Client: The target is acyl-CoA thioester hydrolase YbgC: MNDESPGFVWPIRVYYEDTDAGGVVYYANYLKFMERARSEWLRSLGFEQDLLLQQDGIIFAVRQVELGYHAPARFNDNLEVIARLSQKGRASLTFFQEVVRPSDSQLLCRGTIKIACVNMETMRPTPIPKKLLMEIPDVD

The starting nanobody is: QLQLVESGGGLVQAGGSLRLSCTASGSERLMGWFRQGPGKEREFVAVIIVFGGSTYYVDSVKGRFTISRDNAKNTLYLQMNSLKSEDTAVYYCAAIDSSPDFTAYWGKGTRVTVSS

Computed backbone of the complex, before any changes:
Amino acid sequence: MNDESPGFVWPIRVYYEDTDAGGVVYYANYLKFMERARSEWLRSLGFEQDLLLQQDGIIFAVRQVELGYHAPARFNDNLEVIARLSQKGRASLTFFQEVVRPSDSQLLCRGTIKIACVNMETMRPTPIPKKLLMEIPDVD
Amino acid sequence: QLQLVESGGGLVQAGGSLRLSCTASGSERLMGWFRQGPGKEREFVAVIIVFGGSTYYVDSVKGRFTISRDNAKNTLYLQMNSLKSEDTAVYYCAAIDSSPDFTAYWGKGTRVTVSS
Repeated sequence: MNDESPGFVWPIRVYYEDTDAGGVVYYANYLKFMERARSEWLRSLGFEQDLLLQQDGIIFAVRQVELGYHAPARFNDNLEVIARLSQKGRASLTFFQEVVRPSDSQLLCRGTIKIACVNMETMRPTPIPKKLLMEIPDVD
Repeated sequence: QLQLVESGGGLVQAGGSLRLSCTASGSERLMGWFRQGPGKEREFVAVIIVFGGSTYYVDSVKGRFTISRDNAKNTLYLQMNSLKSEDTAVYYCAAIDSSPDFTAYWGKGTRVTVSS
């Protein structure tokens, strides 16, 4: 039961710009919250995405998304966005991500997101730079 | 097929401004601007990641150029301020579509000439 990491956790406050007229978060904005968590995960490993682009010519782009929506987030909610690496490839990473509201322990959104390392000179997939790959934890 | 149509290039005095536009016909993961100056390789200028909206710039344009996207019109913009002669180039819109193959698409380019 304690053999799995809880994952990387990033807090998000819901603002009006995230919601429709009824104060409910647009479905597309869960992807934005999840992207922020992945960016902060990368930063926690010592890597800034803008420097990876400038120095190594690469950027991560979403390749595949499979999400389930369970309950709405509302204006002014405090959320926790969880990112847990579930697969480490040579040119791709797969995350299991969740968005939860701690105040009532509600799961709002969960699923898998696969990202690919893209070479910006060619605009094609490329292996993750070795310096970054060495810092990314192994899975399974 | 994803198609990209650029506009907004032209001749401008140093210190001036131009706004480039690029209209896309499809669903994109990533969109950006590249440029190729005389005798140079094509270089990255700015990119916006469609999921999350994060933007990135080459150092030489930071603080002068702004990339943005109008989701309703599926249109990418590059606002270029404080233009310098070294900004003279053909500017290309580029995108990676939503397909699993990460297919890259390039516009035909729009010429920007900055005169002293």

Consultant: Every structure and binding outcome here is a prediction from a modeled interface, not a measurement.

Client: Numbering sequentially along each chain, what does V47Y do in the binder?

Consultant: Val47 rests against the target's Met120, in a loop. With tyrosine, predicted affinity is lower than for the starting design, which remains the baseline. No reliable binding arrangement emerges, so I can only infer that the ring is too large.

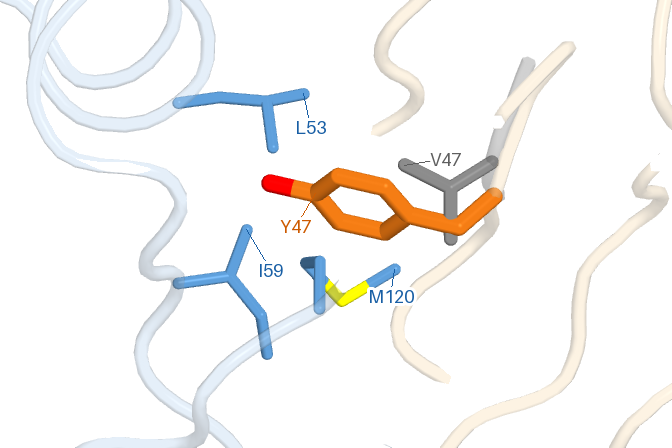
V47Y, with the old side chain in gray, the new one in orange, and target residues Leu53, Ile59 and Met120 in blue. Dashes in these pictures mark polar contacts in a single prediction; a bond that most other predictions lack is treated as absent in the text.

Client: What about P100F, in CDR3?

Consultant: Pro100 only grazes the target's Arg63, on a strand. Predicted affinity is essentially unchanged, so proline stays. Phe100 hydrogen-bonds to Arg63 through its backbone, an interaction that needs no aromatic ring.

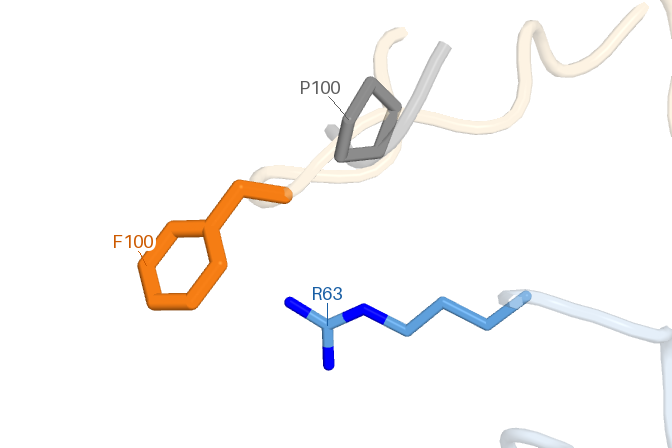
P100F beside target residue Arg63.

Client: How does V47F + A95T fare?

Consultant: Val47 contacts the target's Met120, while Ala95 just brushes the target's Met123. This design is a poorer predicted binder, with no dependable placement on the target. Both aromatic replacements at position 47 accompany a decline, which suggests crowding, but the threonine could also contribute.

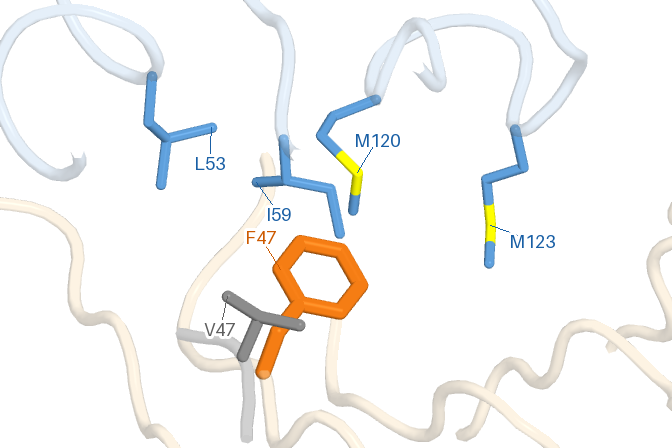
V47F with target residues Leu53, Ile59, Met120 and Met123.

Client: And A104M, toward the end of CDR3?

Consultant: Ala104 lies against the target's Met123. Methionine is expected to reduce affinity. The modeled complex is too uncertain to show new contacts or a cause.

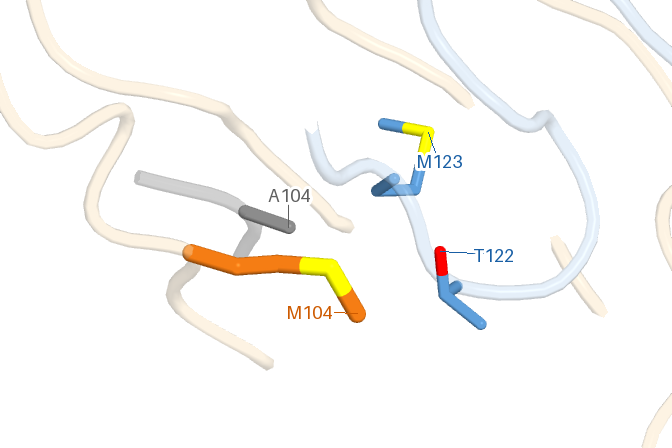
A104M near target residues Thr122 and Met123.

Client: What happens with G52L, in CDR2?

Consultant: Gly52 makes slight contact with Lys32 and Glu35 on a target helix. Predicted affinity holds steady, and the baseline stands. Leucine fits against both residues, but a hydrocarbon side chain probably gains little beside charged ones.

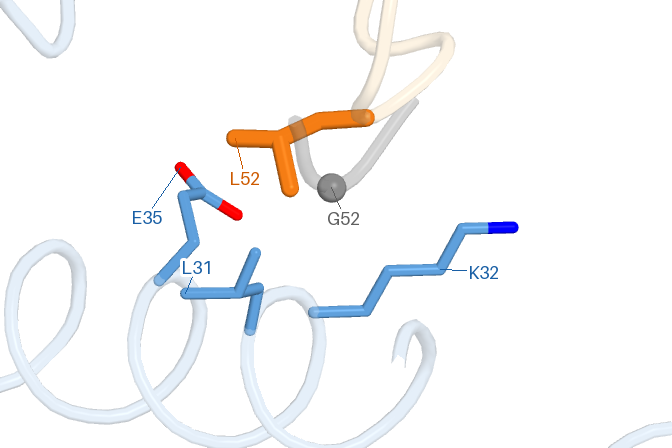
G52L with target residues Leu31, Lys32 and Glu35.

Client: What does I49V do?

Consultant: Ile49 leans on the target's Ile59, in a strand. The design is a comparable predicted binder and is not carried forward. The shorter valine only skims target residues Ile59 and Phe60, suggesting that the original hydrophobic contact contributes little.

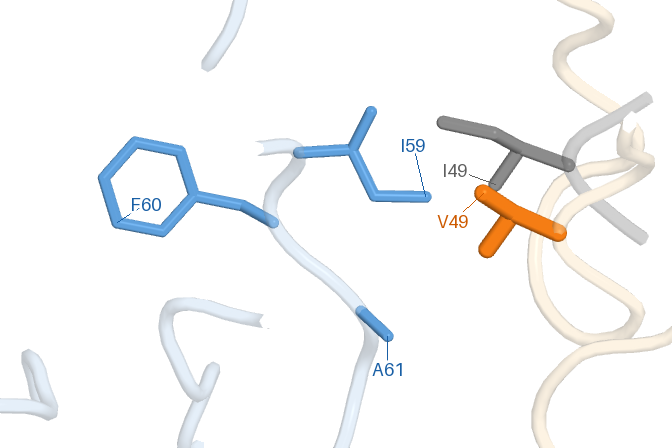
I49V alongside target residues Ile59, Phe60 and Ala61.

Client: How about A104F?

Consultant: This again replaces the alanine next to the target's Met123. Predicted affinity decreases, and the binder has no convincing bound position. The rigid ring may be hard to accommodate, though there are no contacts to confirm that.

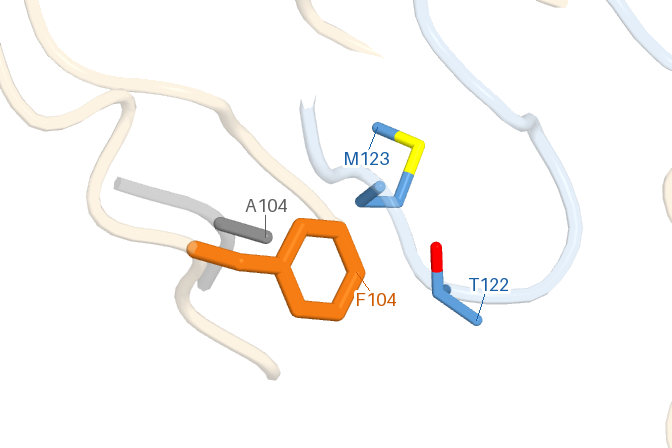
A104F near target residues Thr122 and Met123.

Client: And A104R at the same position?

Consultant: Starting from that same alanine contact with Met123, predicted affinity stays about level, so alanine is retained. Arginine hydrogen-bonds to the backbone of the target's Thr122 and lies along Thr122, Met123 and Arg124. However, it brings its positive charge near Arg124, and the binder's Trp106 loses contact with Met123. The gains and costs plausibly cancel.

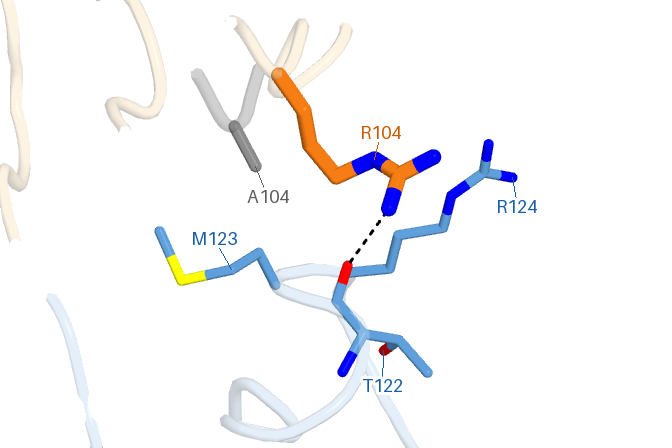
A104R with target residues Thr122, Met123 and Arg124.

Client: What is the effect of F102R, in CDR3?

Consultant: Phe102 covers a patch of target strands formed by Ala61, Arg63, Ala116, Val118 and Pro125. Predicted affinity is lower with arginine, and no trustworthy complex results. A positive charge probably suits this largely nonpolar patch poorly, especially beside Arg63.

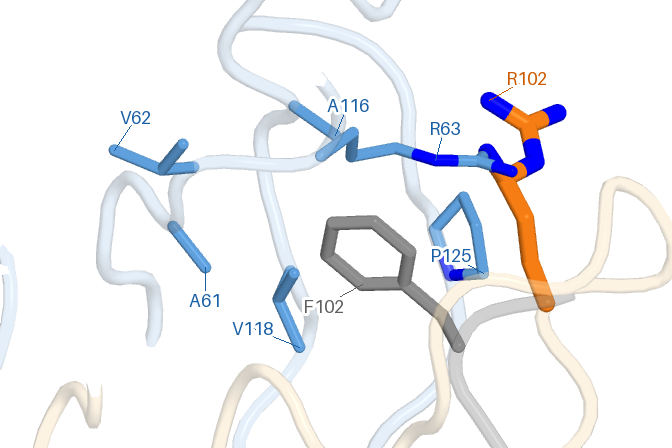
F102R among target residues Ala61, Val62, Arg63, Ala116, Val118 and Pro125.

Client: What about I49D?

Consultant: The baseline still has Ile49 against the target's Ile59. With aspartate, predicted affinity increases, and this design becomes the baseline. Asp49 hydrogen-bonds to the backbone of the target's Val62, while the binder's Tyr56 loses contact with the target's Gln49. A carboxylate can accept a hydrogen bond from an exposed backbone amide, as the isoleucine and valine side chains cannot, which likely explains the difference.

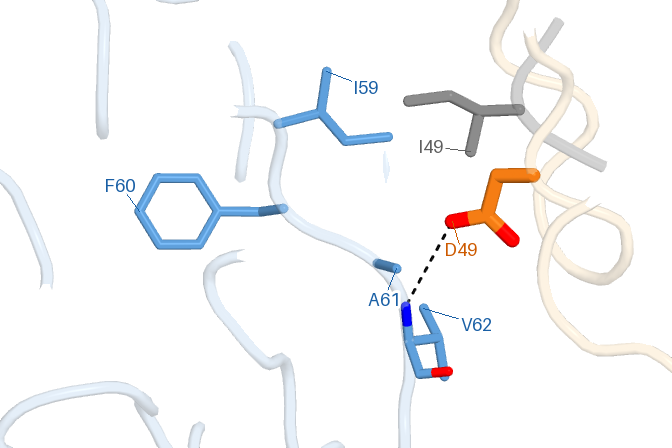
I49D alongside target residues Ile59, Phe60, Ala61 and Val62.

Client: How does S54H, in CDR2, compare with that baseline?

Consultant: Ser54 scarcely reaches the target's Glu35. The substitution is expected to reduce affinity, so serine stays. Histidine both hydrogen-bonds to Glu35 and presses against it, so the contacts do not explain the decline.

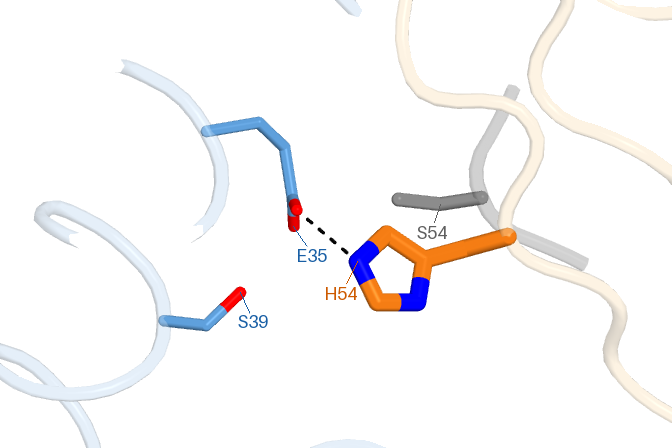
S54H with target residues Glu35 and Ser39.

Client: What does G52T + F102M give?

Consultant: In this baseline, Gly52 grazes the target's Lys32, and Phe102 sits on the target's Arg63, Ala116, Val118 and Pro125. Predicted affinity is much higher, and both substitutions join I49D in the baseline.

Thr52 nestles against the target's Glu35 and hydrogen-bonds to it. Met102 keeps the phenylalanine's contacts except Val118, which the binder's Ile96 now picks up. Threonine offers a hydroxyl that leucine lacks, and flexible methionine may let CDR3 settle differently. Neither substitution appears alone, so the credit belongs to the pair.

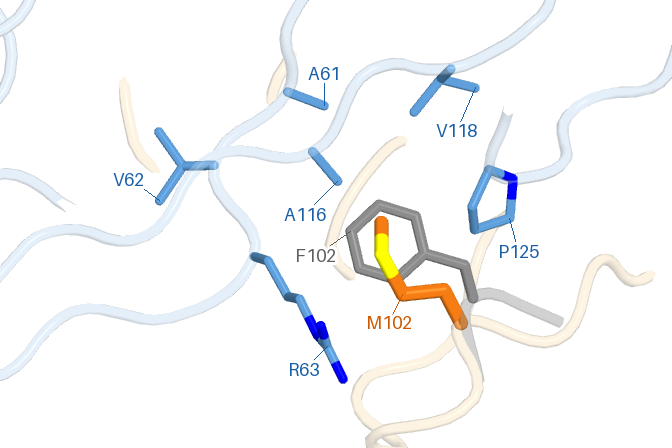
F102M among target residues Ala61, Val62, Arg63, Ala116, Val118 and Pro125.

Client: And R29F, in CDR1?

Consultant: Arg29 lies against the target's Arg63 and hydrogen-bonds to its backbone. The phenylalanine design is a better predicted binder and becomes the baseline. Phe29 contacts the target's Ala61, Arg63 and Ala116. It probably helps by covering nonpolar surface and removing a positive charge next to Arg63.

Other contacts shift too. The binder's Leu30, Val47 and Phe51 gain contacts with the target's Val118, Met123 and Arg63, respectively. Hydrogen bonds from binder Asp59 to target Gln54 and from the binder's Pro100 backbone to Arg63 disappear, and binder Met102 no longer reaches Ala116.

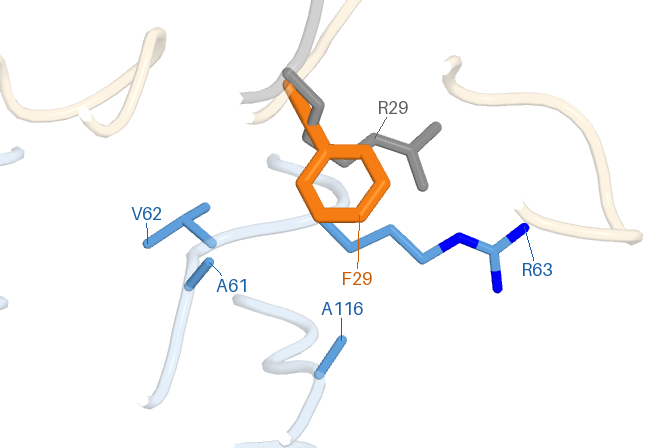
R29F with target residues Ala61, Val62, Arg63 and Ala116.

Client: What happens with M102S?

Consultant: Met102 now touches the target's Arg63 and Pro125. Predicted affinity is about the same, and methionine is kept. Serine makes no persistent contact with the target, so this side chain seems to matter little here, perhaps because the binder's Phe29 covers part of the same patch.

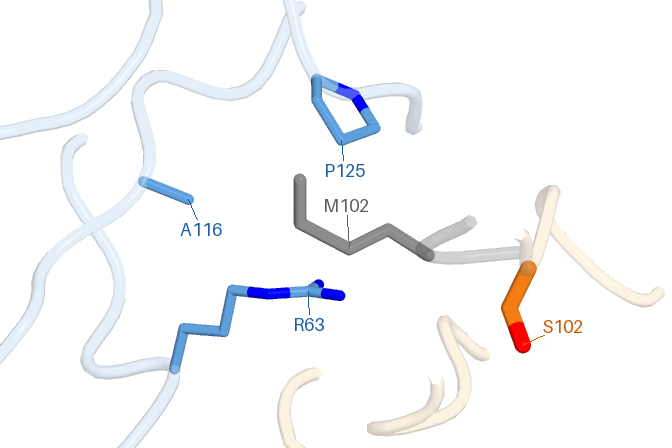
M102S with target residues Arg63, Ala116 and Pro125.

Client: How does A104L fare?

Consultant: In this baseline, Ala104 only brushes the target's Met123 and Arg124. There is no appreciable change in predicted affinity, so alanine stays. Leucine makes fuller contact with both, but the binder's Val47 and Trp106 lose theirs with Met123, apparently an even trade.

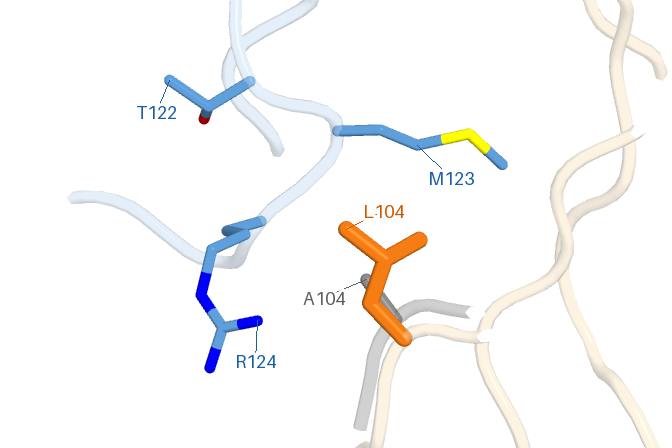
A104L near target residues Thr122, Met123 and Arg124.

Client: Which design ranks best overall?

Consultant: The one carrying R29F + I49D + G52T + F102M. Its predicted affinity is far higher than the starting design's, and its interface is modeled with confidence.

Its sequence is: QLQLVESGGGLVQAGGSLRLSCTASGSEFLMGWFRQGPGKEREFVAVIDVFTGSTYYVDSVKGRFTISRDNAKNTLYLQMNSLKSEDTAVYYCAAIDSSPDMTAYWGKGTRVTVSS

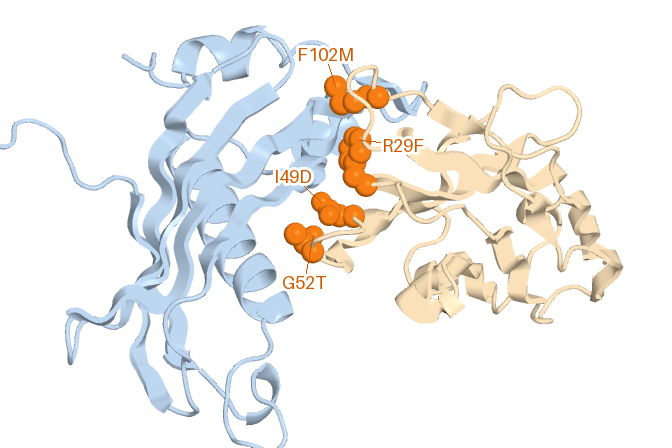
The whole final complex, with the target in pale blue, the binder in pale orange and the side chains that differ from the start as orange spheres.

Client: What does this target want from a binder?

Consultant: The predictions favor a hydrophobic center with well-placed hydrogen bonds around it. The binder's Leu30, Phe34, Phe44, Val47, Tyr56, Ile96 and Trp106 together cover the target's Leu53, Ile59, Val118, Met120 and Met123. An aromatic ring at binder position 29 suits the patch around target Ala61 and Ala116, while binder Phe51 spans target Leu31 and the strand from Val62 to Val65.

For polar contacts, they favor an acceptor, binder Asp49, facing the target's Val62 backbone. The binder's small hydroxyl-bearing Thr52 and Ser54 sit by target Glu35, with Ser54 supplying the hydrogen bond in the final model, and the backbones of binder Ser98 and Ser99 bond to target Arg63. Thr52 is supported only as a pair with Met102, although serine serves about equally at 102 once Phe29 is present.

In the binder, the predictions argue against aromatic rings at 47, histidine at 54 and arginine at 102. Alanine suffices at 104, where methionine and phenylalanine lower predicted affinity and arginine and leucine add nothing, a pattern that size alone does not explain. Extra contacts at one position do not by themselves make a better predicted binder.